# Mutating an antibody against a MaoC-like domain-containing protein

The target is a MaoC-like domain-containing protein from Pseudomonadota: MTQPPLEVGKTYLTPGRTVGESDITLFAGLVGDFTPVHMDAEYCSRTSFGSRIAHGPLTMSTAIGLFTHVGVLGERVVALLNLNWDFSAPVRIGDTIRAEVTIEALRPTSKGGRHVCTLLFRVLNQTGAEIQRGTMKVLLQGL

The starting antibody Fv, numbered sequentially along each chain: VH: QVQLQQSGAELVKPGASVKLSCKASGYDFTSGRINWVRQRPEQGLEWIGWISTNSGMIQYNEKFKGKATLTTDTSSSTAYMQLSRLTSEDSAVYFCARQEFFEGDIYWGQGTLVTVSA VL: DIVMTQSPATLSVTPGDRVSLSCRASQSIREALHWYQQKSHESPRLLIKYANQLASGIPSRFSGSGSGSDFTLSINSVEPEDVGVYYCQNIAYEPYTFGAGTKLELK

Folding the sequences together gives this model.
């Protein structure tokens, strides 16, 4: 069936997802990032964070993944072109994150049927605090 | 230690533009957001917008789109707001405020008085 | 836009009083609310971040509570230096609107 048309200015709310210790450990193993602020609770107890925090890229990727559940882009996606991201607060084990994603722009390319879609992400925790803000540019087809 | 030094008072005529500055010191300029807030006489505070000095992202209150333009100059650790097509309704004190990443504290400049008078 | 409603508009107090200032949001903002103090001829100063977190350098007599749409700033023993206007701000949804303020004054 046809997907609904994309509307510039429309905002979507994603489901929430709780970040567990296993998520951090698996991501560390997947990408090879074992920096002590993510892995070593004793070390973290001596920092201003006080406890381990998730990798920024882990939680950014989680927010993007949560957006796929909204079903807006789907098979339209050709490629990721750009991420421009502010990481402004920590994500701790047990925090729940969700995203508010706005279609900020759709710009046709020189090839017919393709567009560059700019998506604005607001990533929030369970208290409503904004932990990340970013833009994602994707190349779309079939619009 | 964190300081935001704003430019001096402006007296301008209706229809003119003005560019206000907010010079930061005592922290890494690229690690936060600069918000701009208006306070008109005997009125409360109005959020104008912010600019991220890290990513360059900008958000405006819709009320101020076309009126305010936010920019930064990283080499001088300075944020700017240009106000266009001024009217007497734009007479106010304009504050910049740095929103810190992670700790979330907010540090305010001293304000710049803009007076629009025929 | 989220409308932030503060009450009372003015509160007259005696030093040592315990006081509470109210802020109501027109829709749920969870805990995404800041409180500020503005003394005469000064810029605002952050008091409470995210409804209930004391900002750096703020005396412990200040506290914040509430979630959703109803929020309270408390001063457990008012001091003469606390005279000023107190603002709440929605930080959940842009535009980040402020309340009209509560003026705290001495009797």
């Amino acid at each position: 069936m046809t997907q609904p048309p994309l509307e510039v200015g429309k905002t979507y709310l994603t489901p929430g997802r709780t970040v567990g210790e296993s998520d951090i450990t698996l991501f560390a193993g997947l990408v090879g990032d074992f920096t002590p602020v993510h892995m070593d609770a004793e070390y973290c107890s001596r920092t201003s964070f006080g406890s381990r925090i998730a990798h920024g890229p882990l939680t950014m990727s989680t927010a993007i993944g949560l957006f796929t559940h909204v079903g807006v882009l789907g098979e339209r996606v050709v490629a990721l072109l750009n991420l421009n991201w502010d990481f402004s607060a920590p994500v701790r084990i047990g925090d729940t994150i969700r995203a508010e994603v706005t279609i900020e722009a759709l710009r046709p390319t020189s090839k017919g049927g393709r567009h560059v879609c700019t998506l604005l992400f607001r990533v929030l925790n369970q208290t409503g605090a904004e932990i990340q803000r970013g833009t994602m540019k994707v190349l779309l087809q079939g619009l | 230690q964190v300081q935001l030094q704003q430019s001096g008072a402006e007296l301008v005529k209706p229809g003119a533009s003005v560019k206000l500055s907010c010079k930061a010191s005592g922290y890494d300029f690229t690690s936060g957001r600069i918000n701009w807030v208006r306070q008109r006489p005997e009125q409360g505070l109005e959020w104008i917008g912010w600019i991220s000095t890290n990513s360059g992202m900008i958000q405006y209150n819709e009320k101020f789109k076309g009126k305010a333009t936010l920019t930064t100059d990283t080499s001088s650790s300075t944020a700017y707001m240009q106000l266009s097509r001024l009217t007497s309704e734009d007479s106010a004190v304009y504050f910049c405020a740095r929103q810190e990443f992670f700790e979330g504290d907010i540090y305010w400049g001293q304000g710049t008085l803009v007076t629009v008078s025929a | 836009d989220i409308v932030m409603t503060q009450s009372p508009a003015t509160l007259s107090v005696t030093p040592g009083d315990r006081v509470s200032l109210s802020c109501r949001a027109s829709q749920s903002i969870r805990e995404a609310l800041h409180w500020y103090q503005q003394k005469s001829h000064e810029s605002p100063r952050l008091l409470i971040k995210y409804a209930n977190q004391l900002a750096s350098g703020i005396p412990s007599r200040f506290s914040g509570s509430g979630s959703g749409s109803d929020f309270t700033l408390s001063i457990n023993s008012v001091e003469p230096e606390d005279v000023g206007v107190y603002y709440c701000q929605n930080i959940a949804y842009e535009p980040y609107t402020f309340g009209a303020g509560t003026k705290l004054e001495l009797k």

All structures and binding effects here are computed predictions; none are measured.

## Round 1: heavy Arg33→Gly + light Ala92→Pro + light Tyr96→Phe

True or false: this variant and the starting design bind about equally?

Prediction: False; the variant binds far worse.

Originally, heavy Arg33 forms a salt bridge with target Glu130, while light Tyr96 and the light Ala92 backbone hydrogen-bond to target Arg133 and Arg122, respectively. The variant cannot be placed reliably, so its contacts are unknown. The starting antibody remains the working design.

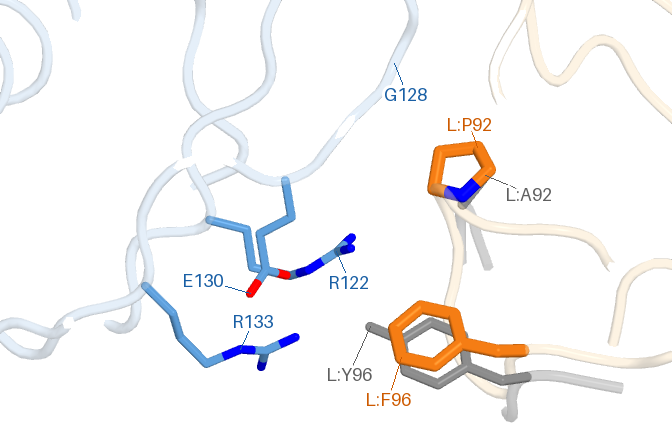
Light Ala92→Pro + Tyr96→Phe near target Arg122 and Arg133, with old side chains gray, new ones orange and target residues blue. Only one of the repeated predictions is pictured each time, with dashes for its possible hydrogen bonds; the text follows the consensus of the predictions, so the two can differ.

## Round 2: heavy Phe101→Asn + light Tyr50→Val + light Tyr96→Leu

Do these mutations weaken or strengthen the antibody's grip?

Prediction: They weaken it.

Heavy Asn101 keeps touching target Ser88 but leaves Asp86. Light residue 50 shifts from target Ala129 to Thr127, and light Leu96 loses the hydrogen bond to target Arg133. Three aromatic rings disappear together, so none takes sole blame. The mutations are dropped.

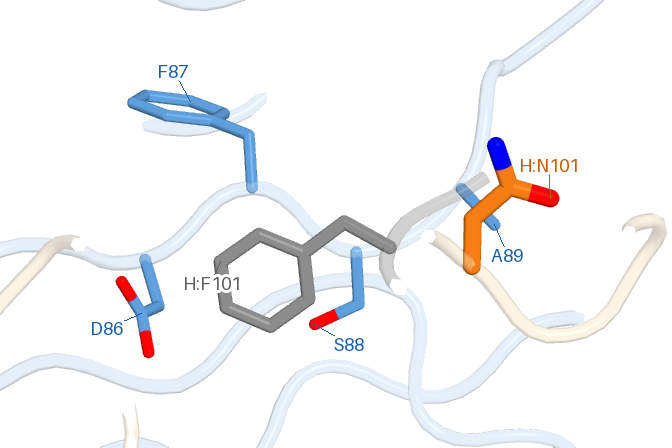
Heavy Phe101→Asn beside target Asp86 and Ser88.

## Round 3: heavy Ser52→Arg + heavy Phe101→Trp + light Ala32→Pro

Is this combination harmful or helpful to the complex?

Prediction: Neither; roughly neutral.

Heavy Arg52 replaces a hydrogen bond to target Asp86 with a salt bridge, and heavy Trp101 spreads onto target Ile53, Ala89 and Pro90. However, heavy Trp50, Asn54 and Ser55 each lose a contact, possibly cancelling the gains. The working design stands.

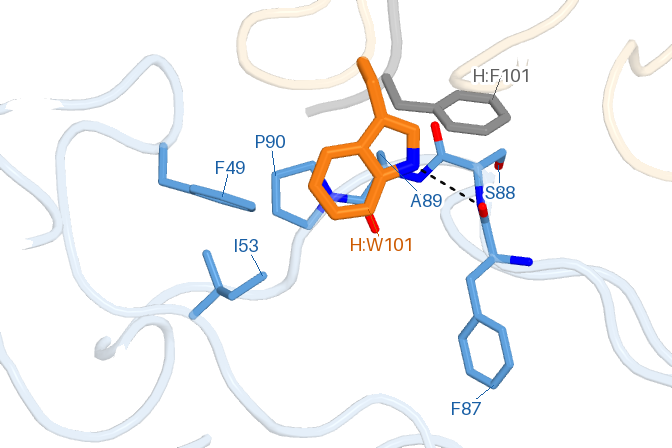
Heavy Phe101→Trp near target Ile53, Ser88 and Pro90, with the old binder overlaid on the new pose.

## Round 4: light Arg30→Lys + light Glu31→Gln

True or false: this variant binds about as well as the working design?

Prediction: False; it binds better.

The pair still rests against target Thr127 and Gly128, and light residue 31 keeps its backbone hydrogen bond to target Thr127. Light Arg30's close approach to target Arg98 disappears, so reduced repulsion between positive charges may help, although neither mutation is tested alone. Both carry forward.

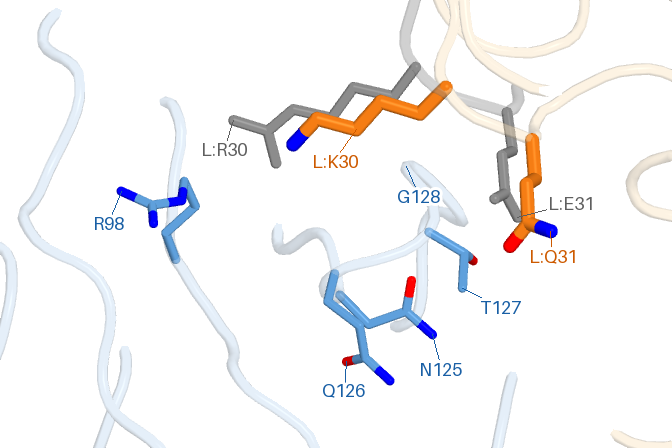
Light Arg30→Lys + Glu31→Gln beside target Arg98, Thr127 and Gly128.

## Round 5: heavy Arg33→Leu + heavy Ser55→His + light Tyr50→Leu

Does the grip loosen or tighten?

Prediction: It loosens greatly.

The replaced residues supply a salt bridge to target Glu130, hydrogen bonds to Asn84 and Asp86, and packing against Ala129. No dependable pose emerges to show what takes their place. As in round 1, removing heavy Arg33 is a suspect. Nothing is kept.

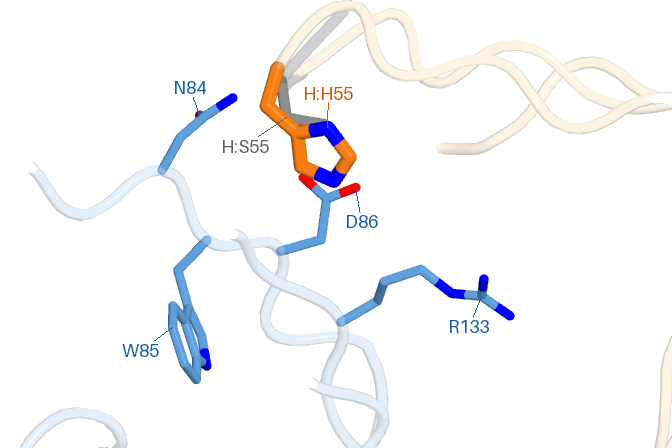
Heavy Ser55→His near target Asn84 and Asp86, with the variant overlaid on the earlier pose.

## Round 6: heavy Arg33→Leu + heavy Phe102→Ile + light Ile29→Val

Do these changes harm or help the complex?

Prediction: They harm it severely.

Uncharged heavy Leu33 cannot form the salt bridge with target Glu130. Heavy Ile102 touches target Ser48 and Phe49 but abandons Phe87 through Pro90, including a backbone hydrogen bond. Light residue 29 stays marginal, making the heavy mutations the likelier cause. All three are discarded.

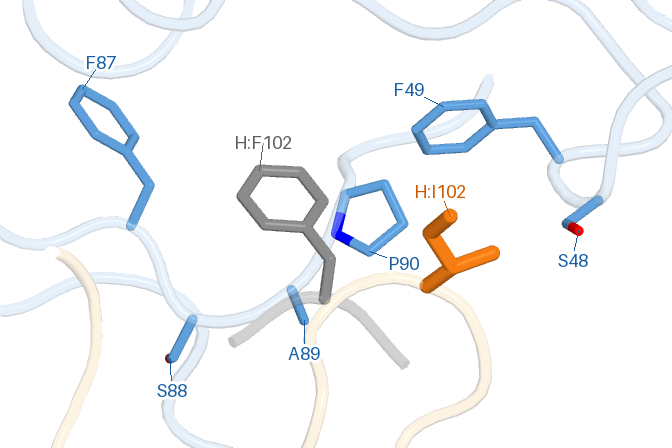
Heavy Phe102→Ile beside target Ser48, Phe49 and Phe87 through Pro90.

## Round 7: heavy Phe101→Trp + light Tyr50→Phe + light Ala92→Leu

True or false: binding stays about the same?

Prediction: True.

Heavy Trp101 preserves packing against target Asp86 and Ser88, as light Phe50 does against target Ala129, suggesting that other rings can serve here. Light Leu92 keeps its backbone bond to target Arg122 and also reaches Gly128. The working design is unchanged.

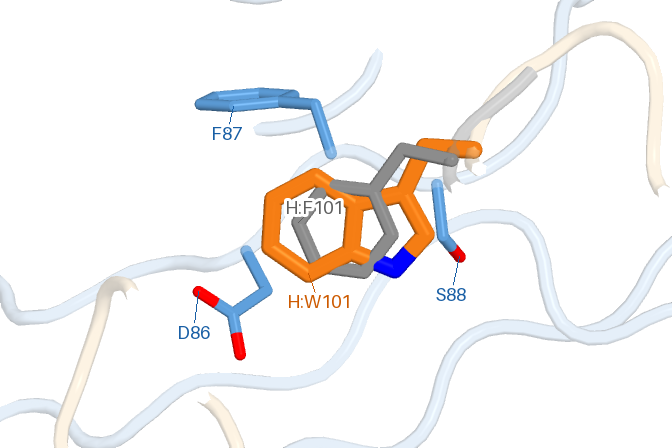
Heavy Phe101→Trp beside target Asp86, Phe87 and Ser88.

## Round 8: heavy Phe101→Thr + heavy Glu103→Leu + light Tyr96→Trp

Would you expect a weaker or stronger hold?

Prediction: Much weaker.

Heavy Thr101 no longer reaches target Asp86, and heavy Leu103 loses a hydrogen bond to target Ser48. Light Tyr96 by now only grazes the target, as does its replacement. These modest differences don't fully explain so large a drop. The variant is set aside.

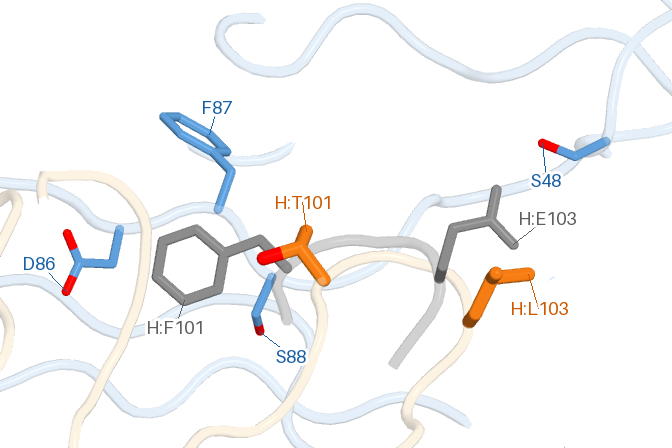
Heavy Phe101→Thr + Glu103→Leu near target Ser48, Asp86 and Ser88.

## Round 9: light Ala32→Leu + light Tyr96→Phe

Is this pair harmful or helpful?

Prediction: Harmful.

Light Leu32 settles against target Gly128 and Ala129, but light Lys30 loses its packing and light Gln31 its backbone bond to target Thr127. The bulkier leucine may displace its own loop. Light Phe96 makes no lasting contact and could also contribute. Neither is kept.

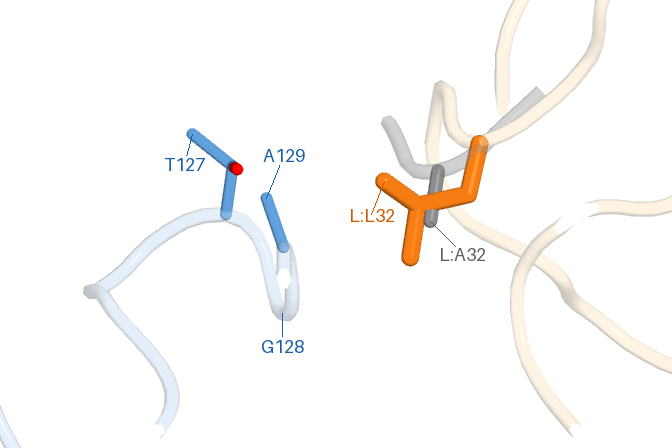
Light Ala32→Leu beside target Thr127, Gly128 and Ala129.

## Round 10: heavy Phe101→Val + light Lys30→Arg + light Glu94→Leu

Does this trio weaken or strengthen binding?

Prediction: It weakens binding sharply.

Light Leu94 forfeits the salt bridge to target Arg133, light Arg30 again approaches the like-charged target Arg98, and heavy Val101 loses touch with target Asp86. Poorer charge matching and reduced packing plausibly combine. The working design stays.

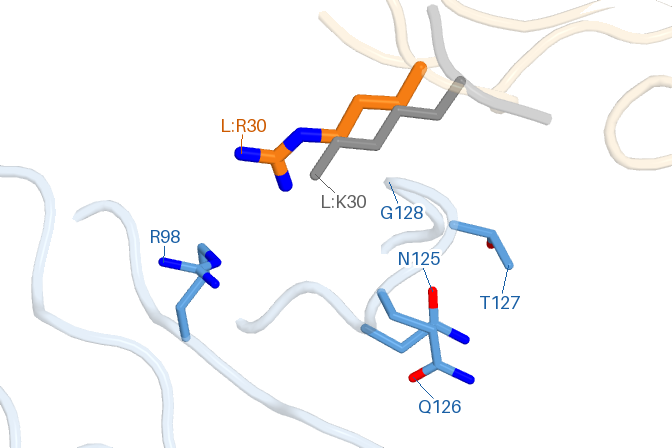
Light Lys30→Arg near target Arg98, Thr127 and Gly128.

## Round 11: heavy Phe101→Met + light Tyr50→Phe + light Tyr93→Pro

True or false: this variant matches the working design's affinity?

Prediction: False; it binds worse.

Heavy Met101 trades target Asp86 for Phe87, light Phe50 retains target Ala129, and light residue 93 remains peripheral. Since light Phe50 also appears in neutral round 7, methionine's flexibility or proline's backbone constraint seems more suspect. None carries forward.

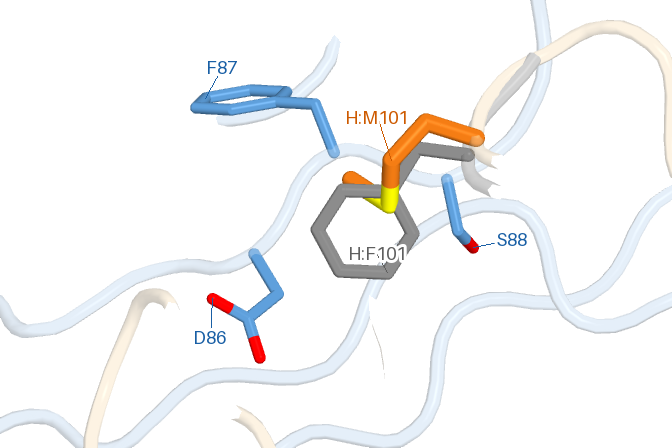
Heavy Phe101→Met beside target Asp86, Phe87 and Ser88.

## Round 12: heavy Glu103→Asp + light Ile29→Val + light Tyr93→Glu

Are these mutations harmful or helpful?

Prediction: Neither; little changes.

The shorter heavy Asp103 drops the hydrogen bond to target Ser48, suggesting that bond is dispensable. Light residues 29 and 93 only brush the target before and after. The working design is retained.

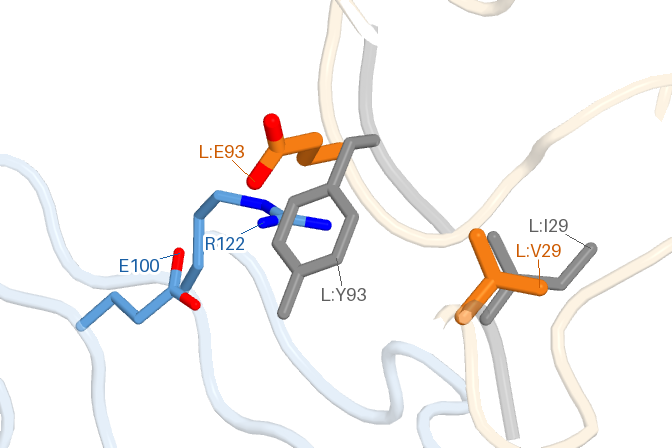
Light Tyr93→Glu + Ile29→Val, shown with target Glu100 and Arg122.

## Round 13: heavy Ser52→Pro + heavy Asn54→Leu + heavy Ser55→Gly

Is the resulting grip weaker or stronger?

Prediction: Weaker.

All three original residues hydrogen-bond to target Asp86, and none of the new side chains can. Heavy Met57 gains a backbone hydrogen bond there, apparently too little to replace the polar cluster around that carboxylate. The mutations are dropped.

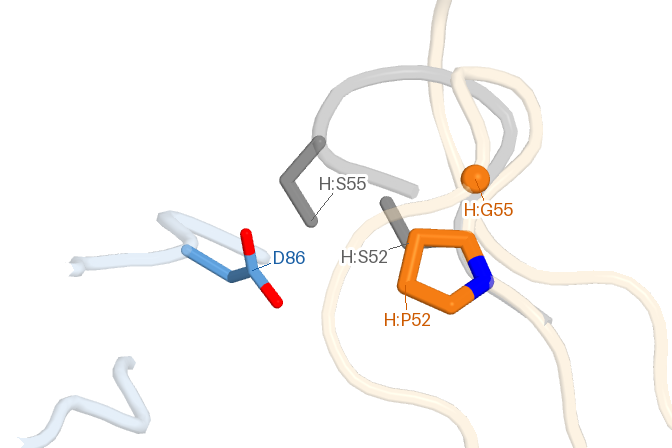
Heavy Ser55→Gly + Ser52→Pro near target Asp86, with the old binder overlaid on the new pose.

## Round 14: heavy Phe29→Tyr + heavy Ser31→Asn + light Tyr93→Lys

True or false: this variant and the working design bind about equally?

Prediction: False; the variant binds better.

Neither heavy position has a lasting target contact before or after. Light Lys93 still skims target Arg122 but no longer Glu100, and heavy Glu103 loses its bond to target Ser48. The contacts don't explain the gain. All three mutations join the working design.

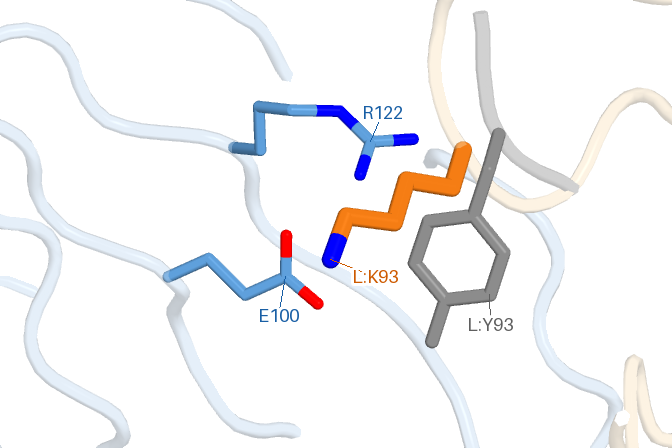
Light Tyr93→Lys near target Glu100 and Arg122.

## Round 15: heavy Gln99→Asn + heavy Phe102→His + heavy Glu103→Asp

Is this set harmful or helpful to the complex?

Prediction: Helpful.

Heavy His102 leaves target Phe87 through Pro90, lies against Ser48 and Phe49, and makes a backbone hydrogen bond with Arg92. Heavy Phe101 covers the vacated patch, while heavy Asn99 and Asp103 make no stable contact. At target Asp86, heavy Arg33 gains a salt bridge as heavy Asn54 loses its hydrogen bond. The benefit may come from this wider rearrangement, and all three mutations are kept.

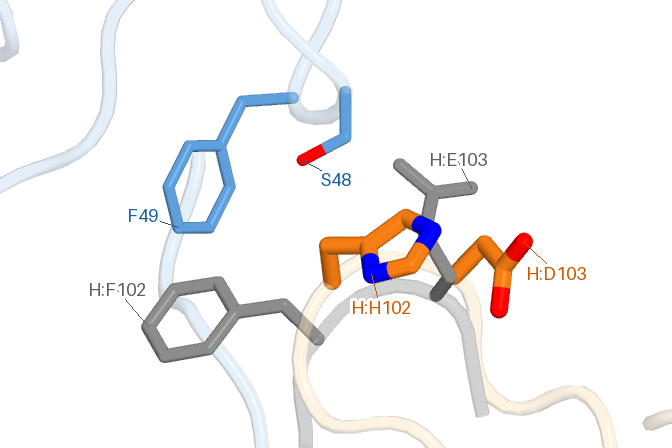
Heavy Phe102→His + Glu103→Asp near target Ser48 and Phe49, with the old binder overlaid on the new pose.

## The final design

The best design combines rounds 4, 14 and 15. Its interface is modelled with confidence, and it is predicted to bind far better than the start.

Final sequence: VH: QVQLQQSGAELVKPGASVKLSCKASGYDYTNGRINWVRQRPEQGLEWIGWISTNSGMIQYNEKFKGKATLTTDTSSSTAYMQLSRLTSEDSAVYFCARNEFHDGDIYWGQGTLVTVSA VL: DIVMTQSPATLSVTPGDRVSLSCRASQSIKQALHWYQQKSHESPRLLIKYANQLASGIPSRFSGSGSGSDFTLSINSVEPEDVGVYYCQNIAKEPYTFGAGTKLELK

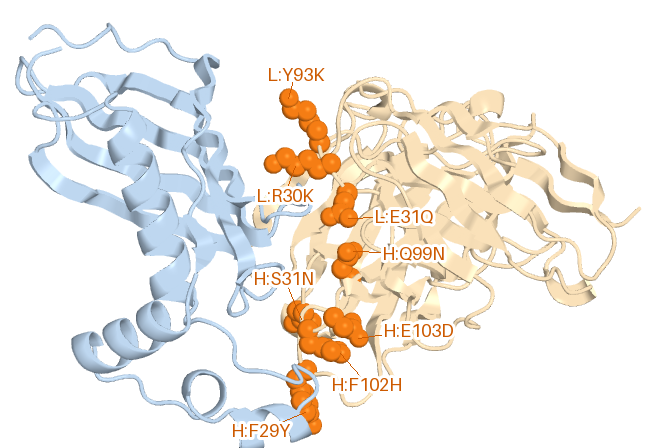
The final complex, with the target pale blue, the binder pale orange and mutated side chains as orange spheres.

## What this target wants

The predictions favor complementary charges: arginine at heavy 33 for target Asp86 and Glu130, and glutamate at light 94 for target Arg133. They also favor hydrogen-bond donors at heavy 52 and 55 around target Asp86. Heavy Trp50, Met57 and Gln59 lie against target Arg133, but alternatives are untested.

At heavy 101, they favor an aromatic ring for the patch around target Ser88: tryptophan appears in neutral variants, and non-aromatic replacements only in worse ones. Heavy 102 accommodates phenylalanine or, alongside its round 15 partners, histidine. Along target Thr127 through Ala129, the preferred light residues are Lys30, Gln31, a compact residue at 32 and an aromatic at 50. Light Lys30 ends up near target Arg98, so lysine does not abolish that like-charge encounter.

The predictions argue against removing the salt bridges, stripping polar partners from target Asp86, or replacing light Tyr96, whose every substitution accompanies a loss despite its fading contacts. Because the mutations always come in groups, each single-position preference remains an inference.